Interviewer: The target is the cell wall-active antibiotics response LiaF-like C-terminal domain-containing protein from Micromonospora.

Target sequence: MRTAPLAGRQAGTFVLADGLSSFDLRVADLGDDLYRISSPAGSGVAARPTVQGETVRLGLVETGASGTRAVRVLLNERVAWRLQLVGGVSGQVLDLTRARLLGVELAGGSTRTDLVLPAVSGGTMTVRLTGGTSQLDIRVPGTPPVRVRAGAGAGSVVVRDERWDGVAAGAVLGTPEWDRATDRIYLDMVAGAGAVTVSSSTR

Starting minibinder: SRREKVEKIIKEYEKAREEAKKKGESGAFEVELPERDFILLLTLLPKKGIYVQYLSAELEDGRAKVKLQFR

Computed backbone of the complex, before any changes:
Amino acid sequence: MRTAPLAGRQAGTFVLADGLSSFDLRVADLGDDLYRISSPAGSGVAARPTVQGETVRLGLVETGASGTRAVRVLLNERVAWRLQLVGGVSGQVLDLTRARLLGVELAGGSTRTDLVLPAVSGGTMTVRLTGGTSQLDIRVPGTPPVRVRAGAGAGSVVVRDERWDGVAAGAVLGTPEWDRATDRIYLDMVAGAGAVTVSSSTR
Amino acid sequence: SRREKVEKIIKEYEKAREEAKKKGESGAFEVELPERDFILLLTLLPKKGIYVQYLSAELEDGRAKVKLQFR
Repeated sequence: MRTAPLAGRQAGTFVLADGLSSFDLRVADLGDDLYRISSPAGSGVAARPTVQGETVRLGLVETGASGTRAVRVLLNERVAWRLQLVGGVSGQVLDLTRARLLGVELAGGSTRTDLVLPAVSGGTMTVRLTGGTSQLDIRVPGTPPVRVRAGAGAGSVVVRDERWDGVAAGAVLGTPEWDRATDRIYLDMVAGAGAVTVSSSTR
Repeated sequence: SRREKVEKIIKEYEKAREEAKKKGESGAFEVELPERDFILLLTLLPKKGIYVQYLSAELEDGRAKVKLQFR
């Protein structure tokens, strides 16, 4: 397991630089640790994080083992985080329920991303999809208004009770209240997706 | 090498996309590859500025059957 000291940081950027089969990221009370990063025994990769200023860059090294190429990350909940997931990932779970979240960019392609957002407060929460995906599932507390820009299109987009199929490139979809809302979600899909869902998380 | 293999696949995708574009058509590129190569493909496409309409993949027995759409 790899750790680094919190060292008084109040903001950070987490960068996943290399690709994985399975990526699990959560936010928790880590005391004086900035992060805790591990892989299962026998994993084909091992974590090699570096910290420069407020940026945590997670690189990976080959272990020679044949096990699933998997990494688990815990980020300290006292830090406001920006996430930049550049490495491609077959499957990822991003549980940001406890996060002070500044933004999320899914830059690497994926097959499946399960993203749980914290409650939206203080403005627009932006999720940017720049890598293509088959399935993107987003859960968020309550019913904040959502706007989706489908720059490269999508097979389907579901926002709670609203459904769009065969979404053309350049389409902008959303709930009617978005323009007037102070707390809202913007899903900026530069790349496309097979299916996207945005649903309410359980309270 | 795995990287060279995946970069060749990317070039084949770009060639297919260019040919469809010359005809004014949309299209899809399909390939089957080991999961490790698929993960590398997922990493390299956006780094090269290549944005697909969507990506679908079926993962089975350590292999990925991949479809990349373009216009």

Designer: Every structure and every effect on binding discussed here comes from computational prediction, not measurement.

Interviewer: What does the first step, Thr43Ile+Leu55Phe in the binder, do?

Designer: It is predicted to weaken binding. Thr43, on the binder's second helix, hydrogen-bonds to the backbone of target Gly88. Isoleucine still touches target Gly87 but has no hydroxyl for that bond. On the binder's second strand, Phe55 meets target Ser110, whereas leucine lies against Gly132 and Thr133. Either edit could be responsible, and neither is kept.

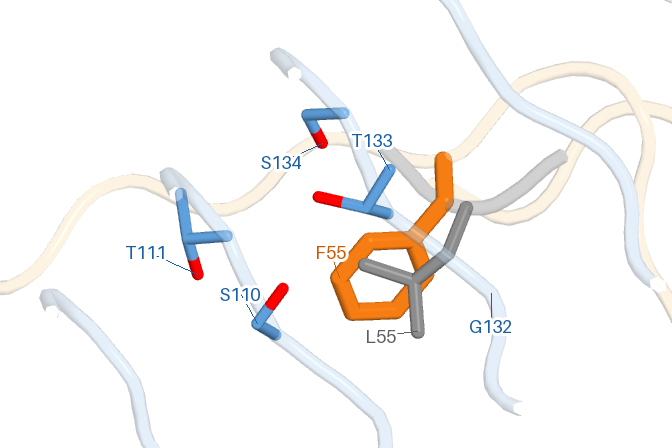
Leu55Phe near target Ser110, Gly132 and Thr133, with the old side chain gray, the new one orange and target residues blue. Each close-up shows one of several predicted models, with close polar atoms joined by dashes; only those that persist from model to model count as bonds in the text.

Interviewer: What about Glu35Tyr, on that same helix?

Designer: It ranks far lower. Glu35 hydrogen-bonds to target Ser21 and Ser90, and with tyrosine the binder cannot be placed reliably. A carboxylate can accept bonds from both serines, an arrangement that a bulky phenol probably cannot reproduce.

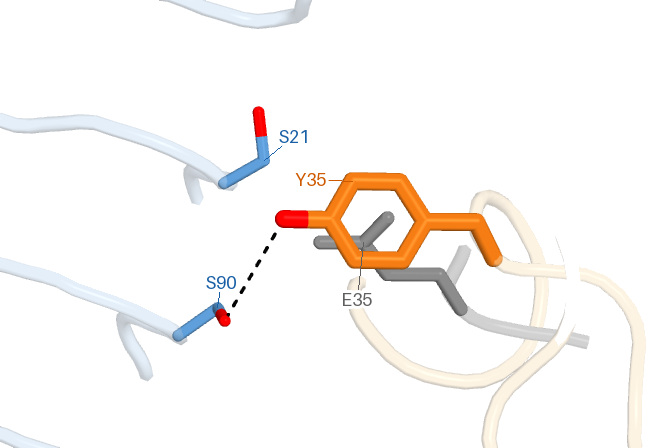
Glu35Tyr beside target Ser21 and Ser90.

Interviewer: And Gln53Val, on the second strand?

Designer: That is computed to be favorable, and it becomes the working design. Gln53 touches target Ala152 and makes backbone hydrogen bonds with Gly192 and Ala193, while valine rests against Ala193. Its branched, nonpolar side chain favors strands and may suit these small target residues.

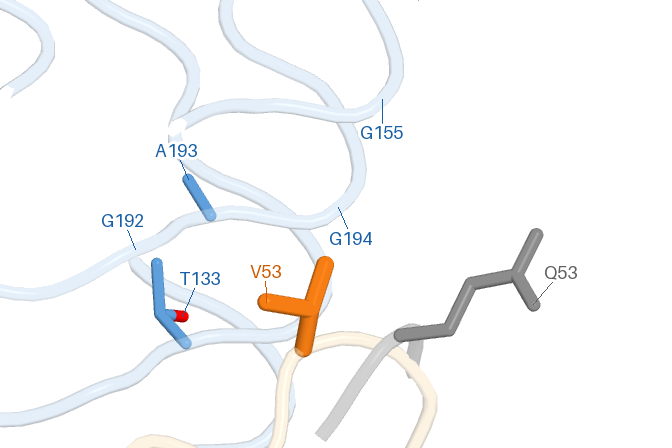
Gln53Val near target Gly192, Ala193 and Gly194, with the old binder overlaid on the new pose.

Interviewer: How does Glu35Trp+Leu55Phe compare with that?

Designer: It is expected to be a much weaker binder, with no dependable placement. In the working design, Glu35 bonds to target Ser21 and Leu55 touches target Thr111. Larger rings may fit poorly at either site, but this step cannot separate them.

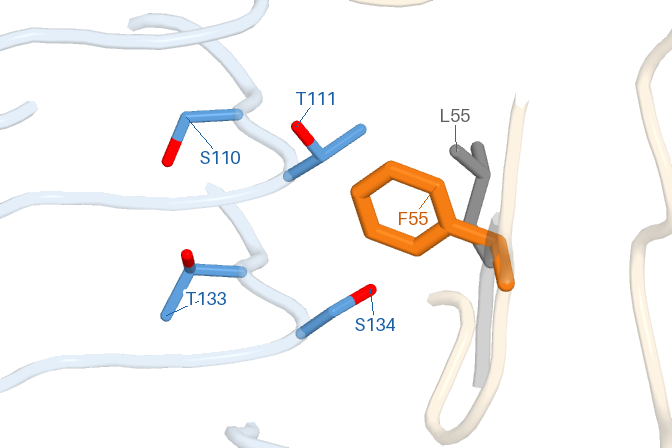
Leu55Phe near target Thr111 and Ser134, with the variant overlaid on the earlier design's pose.

Interviewer: What happens with Phe38Leu?

Designer: The modelled interface deteriorates. Phe38, on the second helix, only grazes target Ser90 and Thr111, and leucine grazes Ser90 alone. Such faint contacts explain little, though the ring may help position neighboring binder residues.

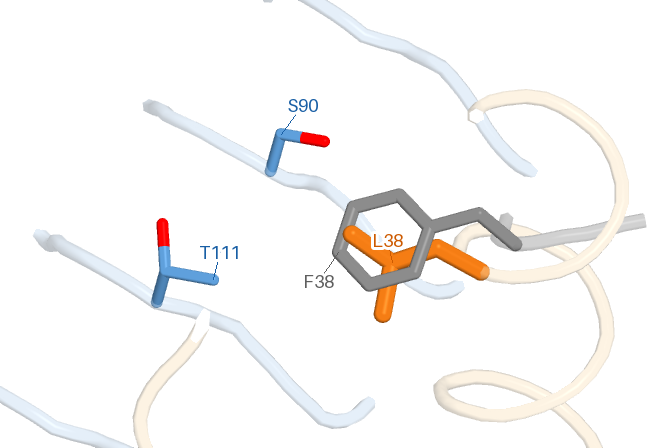
Phe38Leu beside target Ser90 and Thr111.

Interviewer: Farther along that helix, what about Pro46Val?

Designer: It is predicted to weaken binding greatly. Pro46 sits against target Gly131, and the valine variant has no reliable docking position. Proline's compact ring and restricted backbone may shape this end of the helix to fit the target's loops.

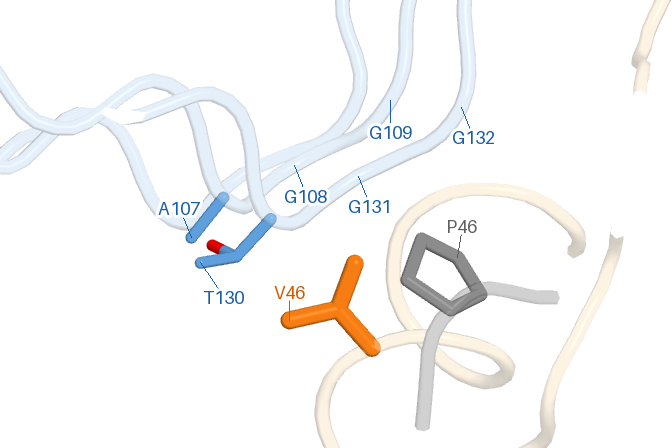
Pro46Val among target Ala107, Gly108, Thr130 and Gly131.

Interviewer: What comes of Ile39Leu+Tyr51Trp?

Designer: The ranking is essentially unchanged, so the working design stays. On the helix, either residue at 39 contacts target Gly19, Leu20, Ser21 and Arg69. In the following binder loop, Trp51 keeps tyrosine's contact with target Ala191 and adds Ala152. Preserving aliphatic and aromatic character seems to be tolerated.

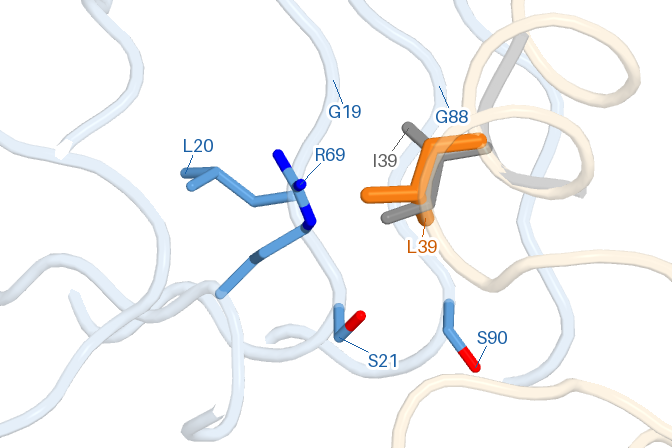
Ile39Leu beside target Gly19, Leu20, Ser21 and Arg69.

Interviewer: And Glu35Asp+Ile39Arg?

Designer: The pair is computed to be strongly unfavorable, leaving the binder's position uncertain. Aspartate keeps the charge but may fall short of target Ser21. Arginine puts a positive charge where isoleucine lies against target Leu20 and Arg69, so repulsion is also plausible.

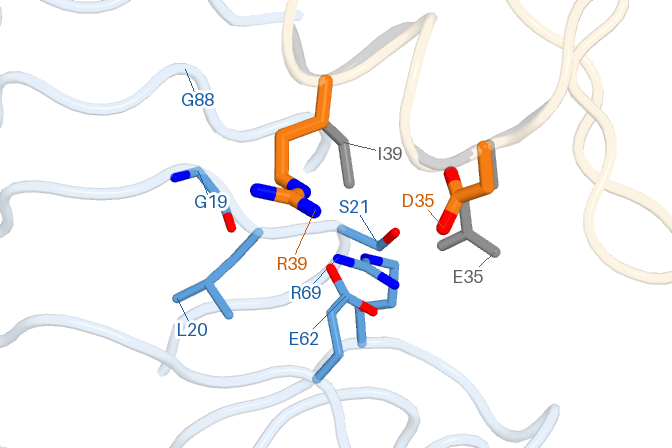
Glu35Asp+Ile39Arg near target Leu20, Ser21 and Arg69, with the variant overlaid on the earlier design's pose.

Interviewer: How does Glu35Asn fare by itself?

Designer: It ranks far lower. Asparagine still hydrogen-bonds to target Ser21 but loses the contact with target Arg69. That bond alone appears insufficient, which suggests that glutamate's length, its negative charge or both matter.

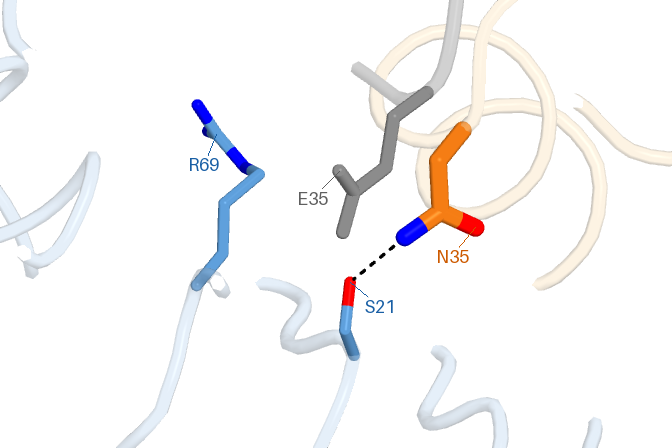
Glu35Asn beside target Ser21 and Arg69.

Interviewer: On the second strand, what does Tyr54Leu+Ser56Leu do?

Designer: The modelled interface improves greatly, and both edits join the working design. Tyr54 contacts target Gly194, whereas leucine settles against target Thr133 and Ser134. Elsewhere, binder Glu35 regains its bond to target Ser90. Position 56 has no consistent target contact before or after, so a better fit at 54 is the likelier cause, though this step does not isolate it.

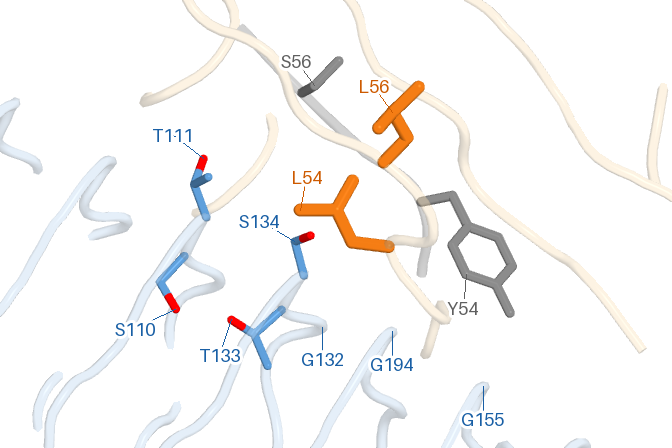
Tyr54Leu+Ser56Leu with target Thr133, Ser134 and Gly194.

Interviewer: What about Leu59Ile+Val66Ala?

Designer: This is expected to be a stronger binder, and both edits carry forward. Leu59, on the second strand, only brushes target Ser90 and Thr111, while isoleucine sits firmly against Ser90, perhaps because it branches closer to the backbone. Position 66, on the third strand, makes no lasting target contact, so any contribution would presumably come through the binder's fold.

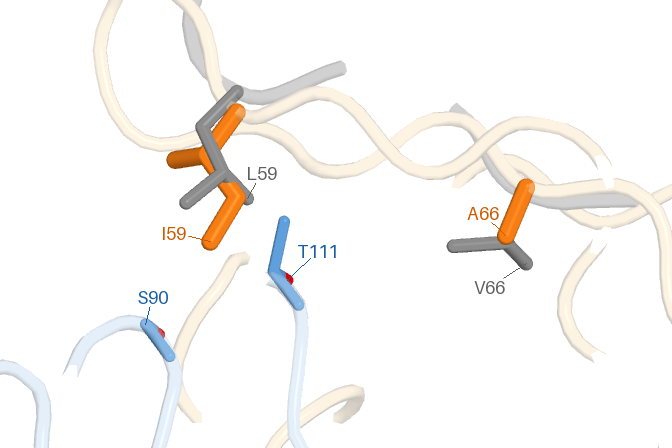
Leu59Ile+Val66Ala with target Ser90 and Thr111.

Interviewer: How does Leu42Tyr+Leu54Ile turn out?

Designer: It is computed to be unfavorable. On the helix, Tyr42 retains leucine's contacts with target Gly109 and Ser110, adds Gly88 and Val89, and hydrogen-bonds to Thr111. Ile54 keeps the same partners as Leu54. The contacts do not explain the decline, and they show that touching more of the target need not help.

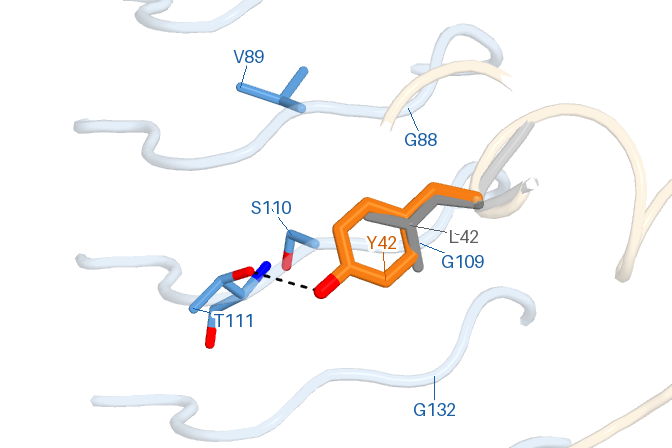
Leu42Tyr among target Gly88, Val89, Gly109, Ser110 and Thr111.

Interviewer: And Glu35Lys+Ala57Gly?

Designer: The modelled interface deteriorates sharply. Lysine reverses the charge and loses the hydrogen bonds to target Ser21 and Ser90. On the strand, glycine gives up alanine's contact with target Thr111 and its backbone bond to Ser134, and may add flexibility. Both edits remove interactions, so both could contribute.

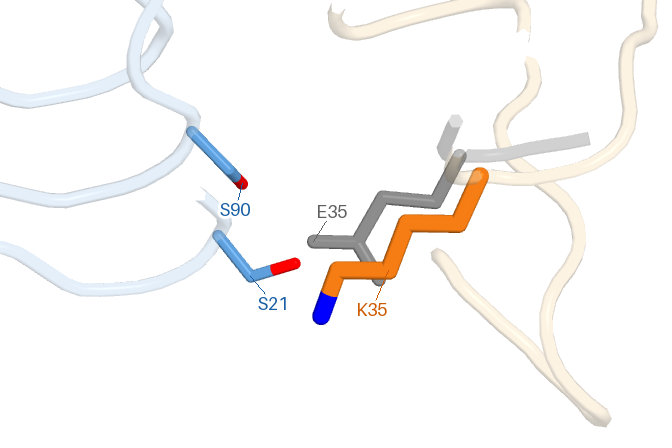
Glu35Lys beside target Ser21 and Ser90.

Interviewer: What is the prediction for Ser26Pro+Ile39Ala?

Designer: It is expected to be a far weaker binder. Ile39 spans target Gly19, Leu20, Ser21 and Gly88, but alanine reaches only Gly19. Lost packing is the likely explanation. Binder loop position 26 has no regular target partner in either form, although proline there could disturb the fold.

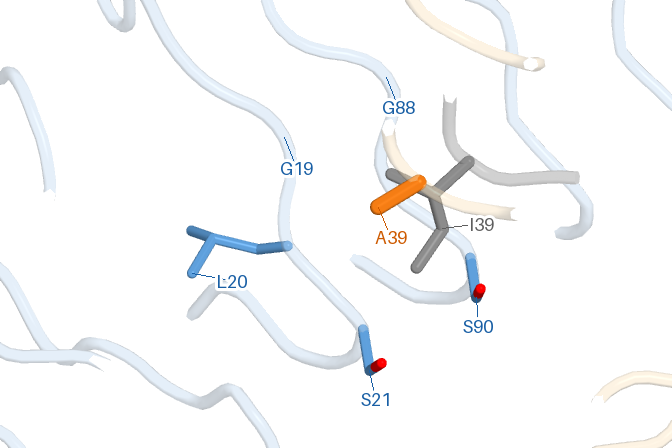
Ile39Ala beside target Gly19, Leu20, Ser21 and Gly88.

Interviewer: What does Leu54Tyr do, restoring the starting residue?

Designer: It ranks far lower. Leu54 lies along target Gly132, Thr133 and Ser134, and its backbone bonds to that of Gly194. Tyrosine loses these interactions and merely skims target Gly155, Ala193 and Gly194. Because binder Leu56 stays, this step isolates the value of Leu54, whose smaller side chain probably lets the strand sit closer.

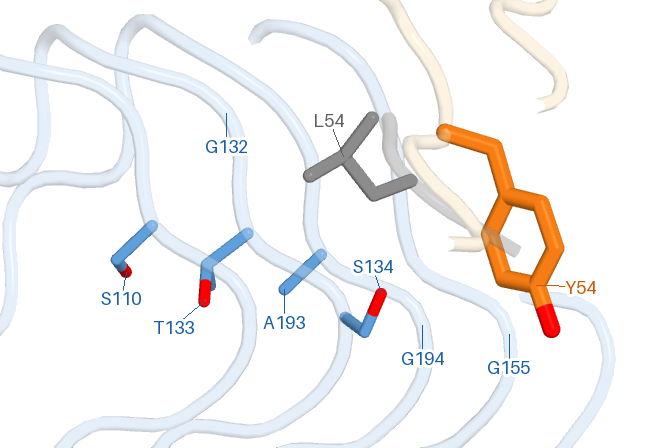
Leu54Tyr among target Gly132, Thr133, Ser134 and Gly194.

Interviewer: What about Glu35Asp+Pro46Lys?

Designer: It is predicted to weaken binding severely, and no trustworthy arrangement emerges. Aspartate shortens the side chain that bridges target Ser21 and Ser90. Lysine puts a long, charged chain where proline nestles against target Ala107, Thr130 and Gly131. Either could unseat the helix.

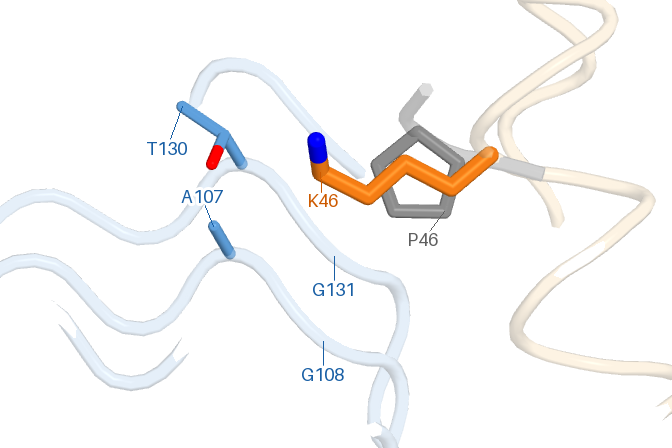
Pro46Lys beside target Ala107, Thr130 and Gly131.

Interviewer: How does Tyr51Asp fare?

Designer: It is computed to be highly unfavorable. The tyrosine covers target Thr130, Val190 and Ala191, while aspartate makes only glancing contacts. Neighboring binder Val52 also loses its backbone bond to target Gly192. A short, charged group seems poorly matched to this largely nonpolar patch.

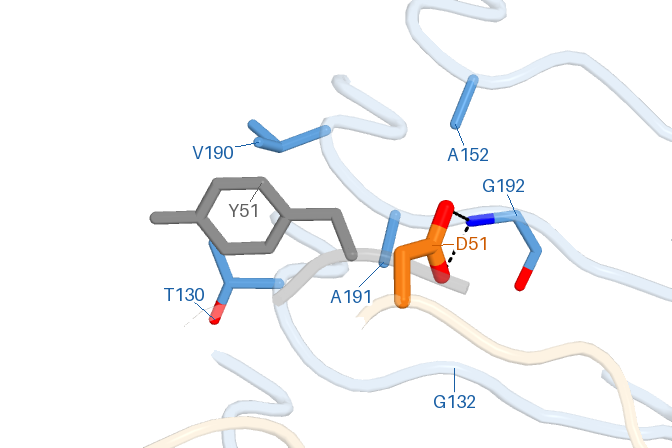
Tyr51Asp near target Thr130, Val190, Ala191 and Gly192.

Interviewer: And Ile39Ala+Thr43Glu?

Designer: That ranks far lower, with no credible placement on the target. Alanine removes most of the side chain that meets target Gly19, Leu20 and Ser21. Glutamate replaces the hydroxyl bonded to the backbone of target Gly88 with a larger, charged group that may be hard to bury. Their separate shares are unknown.

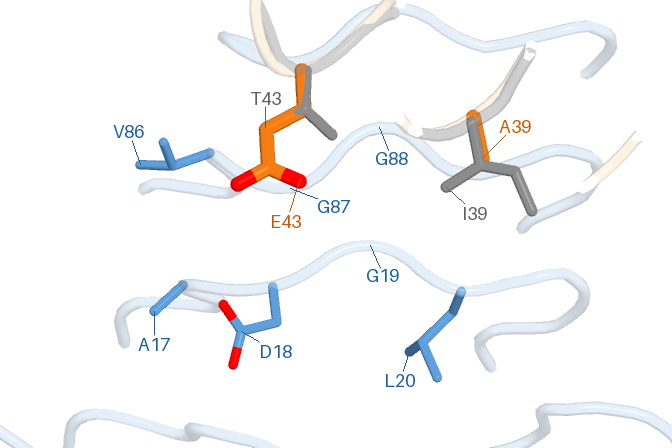
Ile39Ala+Thr43Glu near target Gly19, Leu20 and Gly88, with the variant overlaid on the earlier design's pose.

Interviewer: Which design comes out best overall?

Designer: The one carrying Gln53Val+Tyr54Leu+Ser56Leu+Leu59Ile+Val66Ala. It ranks far higher than the start, and its interface is predicted with confidence.

Final sequence: SRREKVEKIIKEYEKAREEAKKKGESGAFEVELPERDFILLLTLLPKKGIYVVLLLAEIEDGRAKAKLQFR

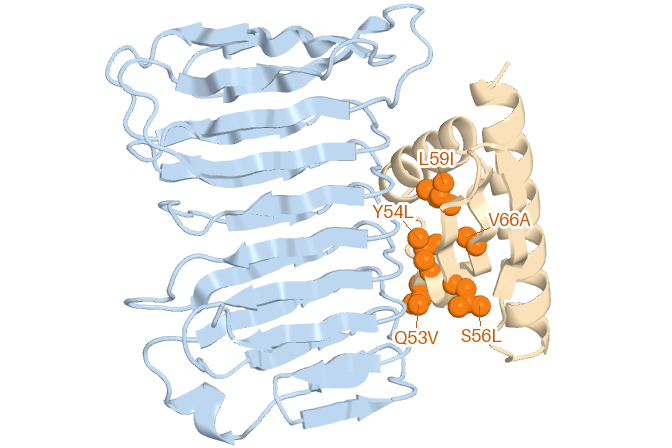
The final complex, with the target pale blue, the binder pale orange and side chains that differ from the start as orange spheres.

Interviewer: So what does this target want from a binder?

Designer: The predictions favor a helix and a strand fitted closely against target loops rich in glycine, serine and alanine. On the binder's helix, they favor glutamate at 35, bridging target Ser21 and Ser90. Every variant replacing it ranks far lower, although only tyrosine and asparagine appear alone. Position 39 suits isoleucine, and apparently leucine, against target Gly19 to Ser21. Leu42 and Thr43 supply hydrogen bonds to the target backbone, and Phe38 and Pro46 are both worth retaining.

In the binder's loop, an aromatic residue at 51 suits the patch around target Ala191. Along the strand, the predictions favor aliphatic side chains: valine at 53, especially leucine at 54, and probably isoleucine at 59, whose edit is never isolated. These accompany backbone bonds from binder Val52, Leu54 and Ala57 to target Gly192, Gly194 and Ser134, respectively.

The predictions argue against tyrosine at binder position 54, aspartate at 51 and valine at 46. With less certainty, since the edits come paired, they also discourage shrinking 39, putting charge at 39, 43 or 46, and adding aromatic bulk at 42 or 55.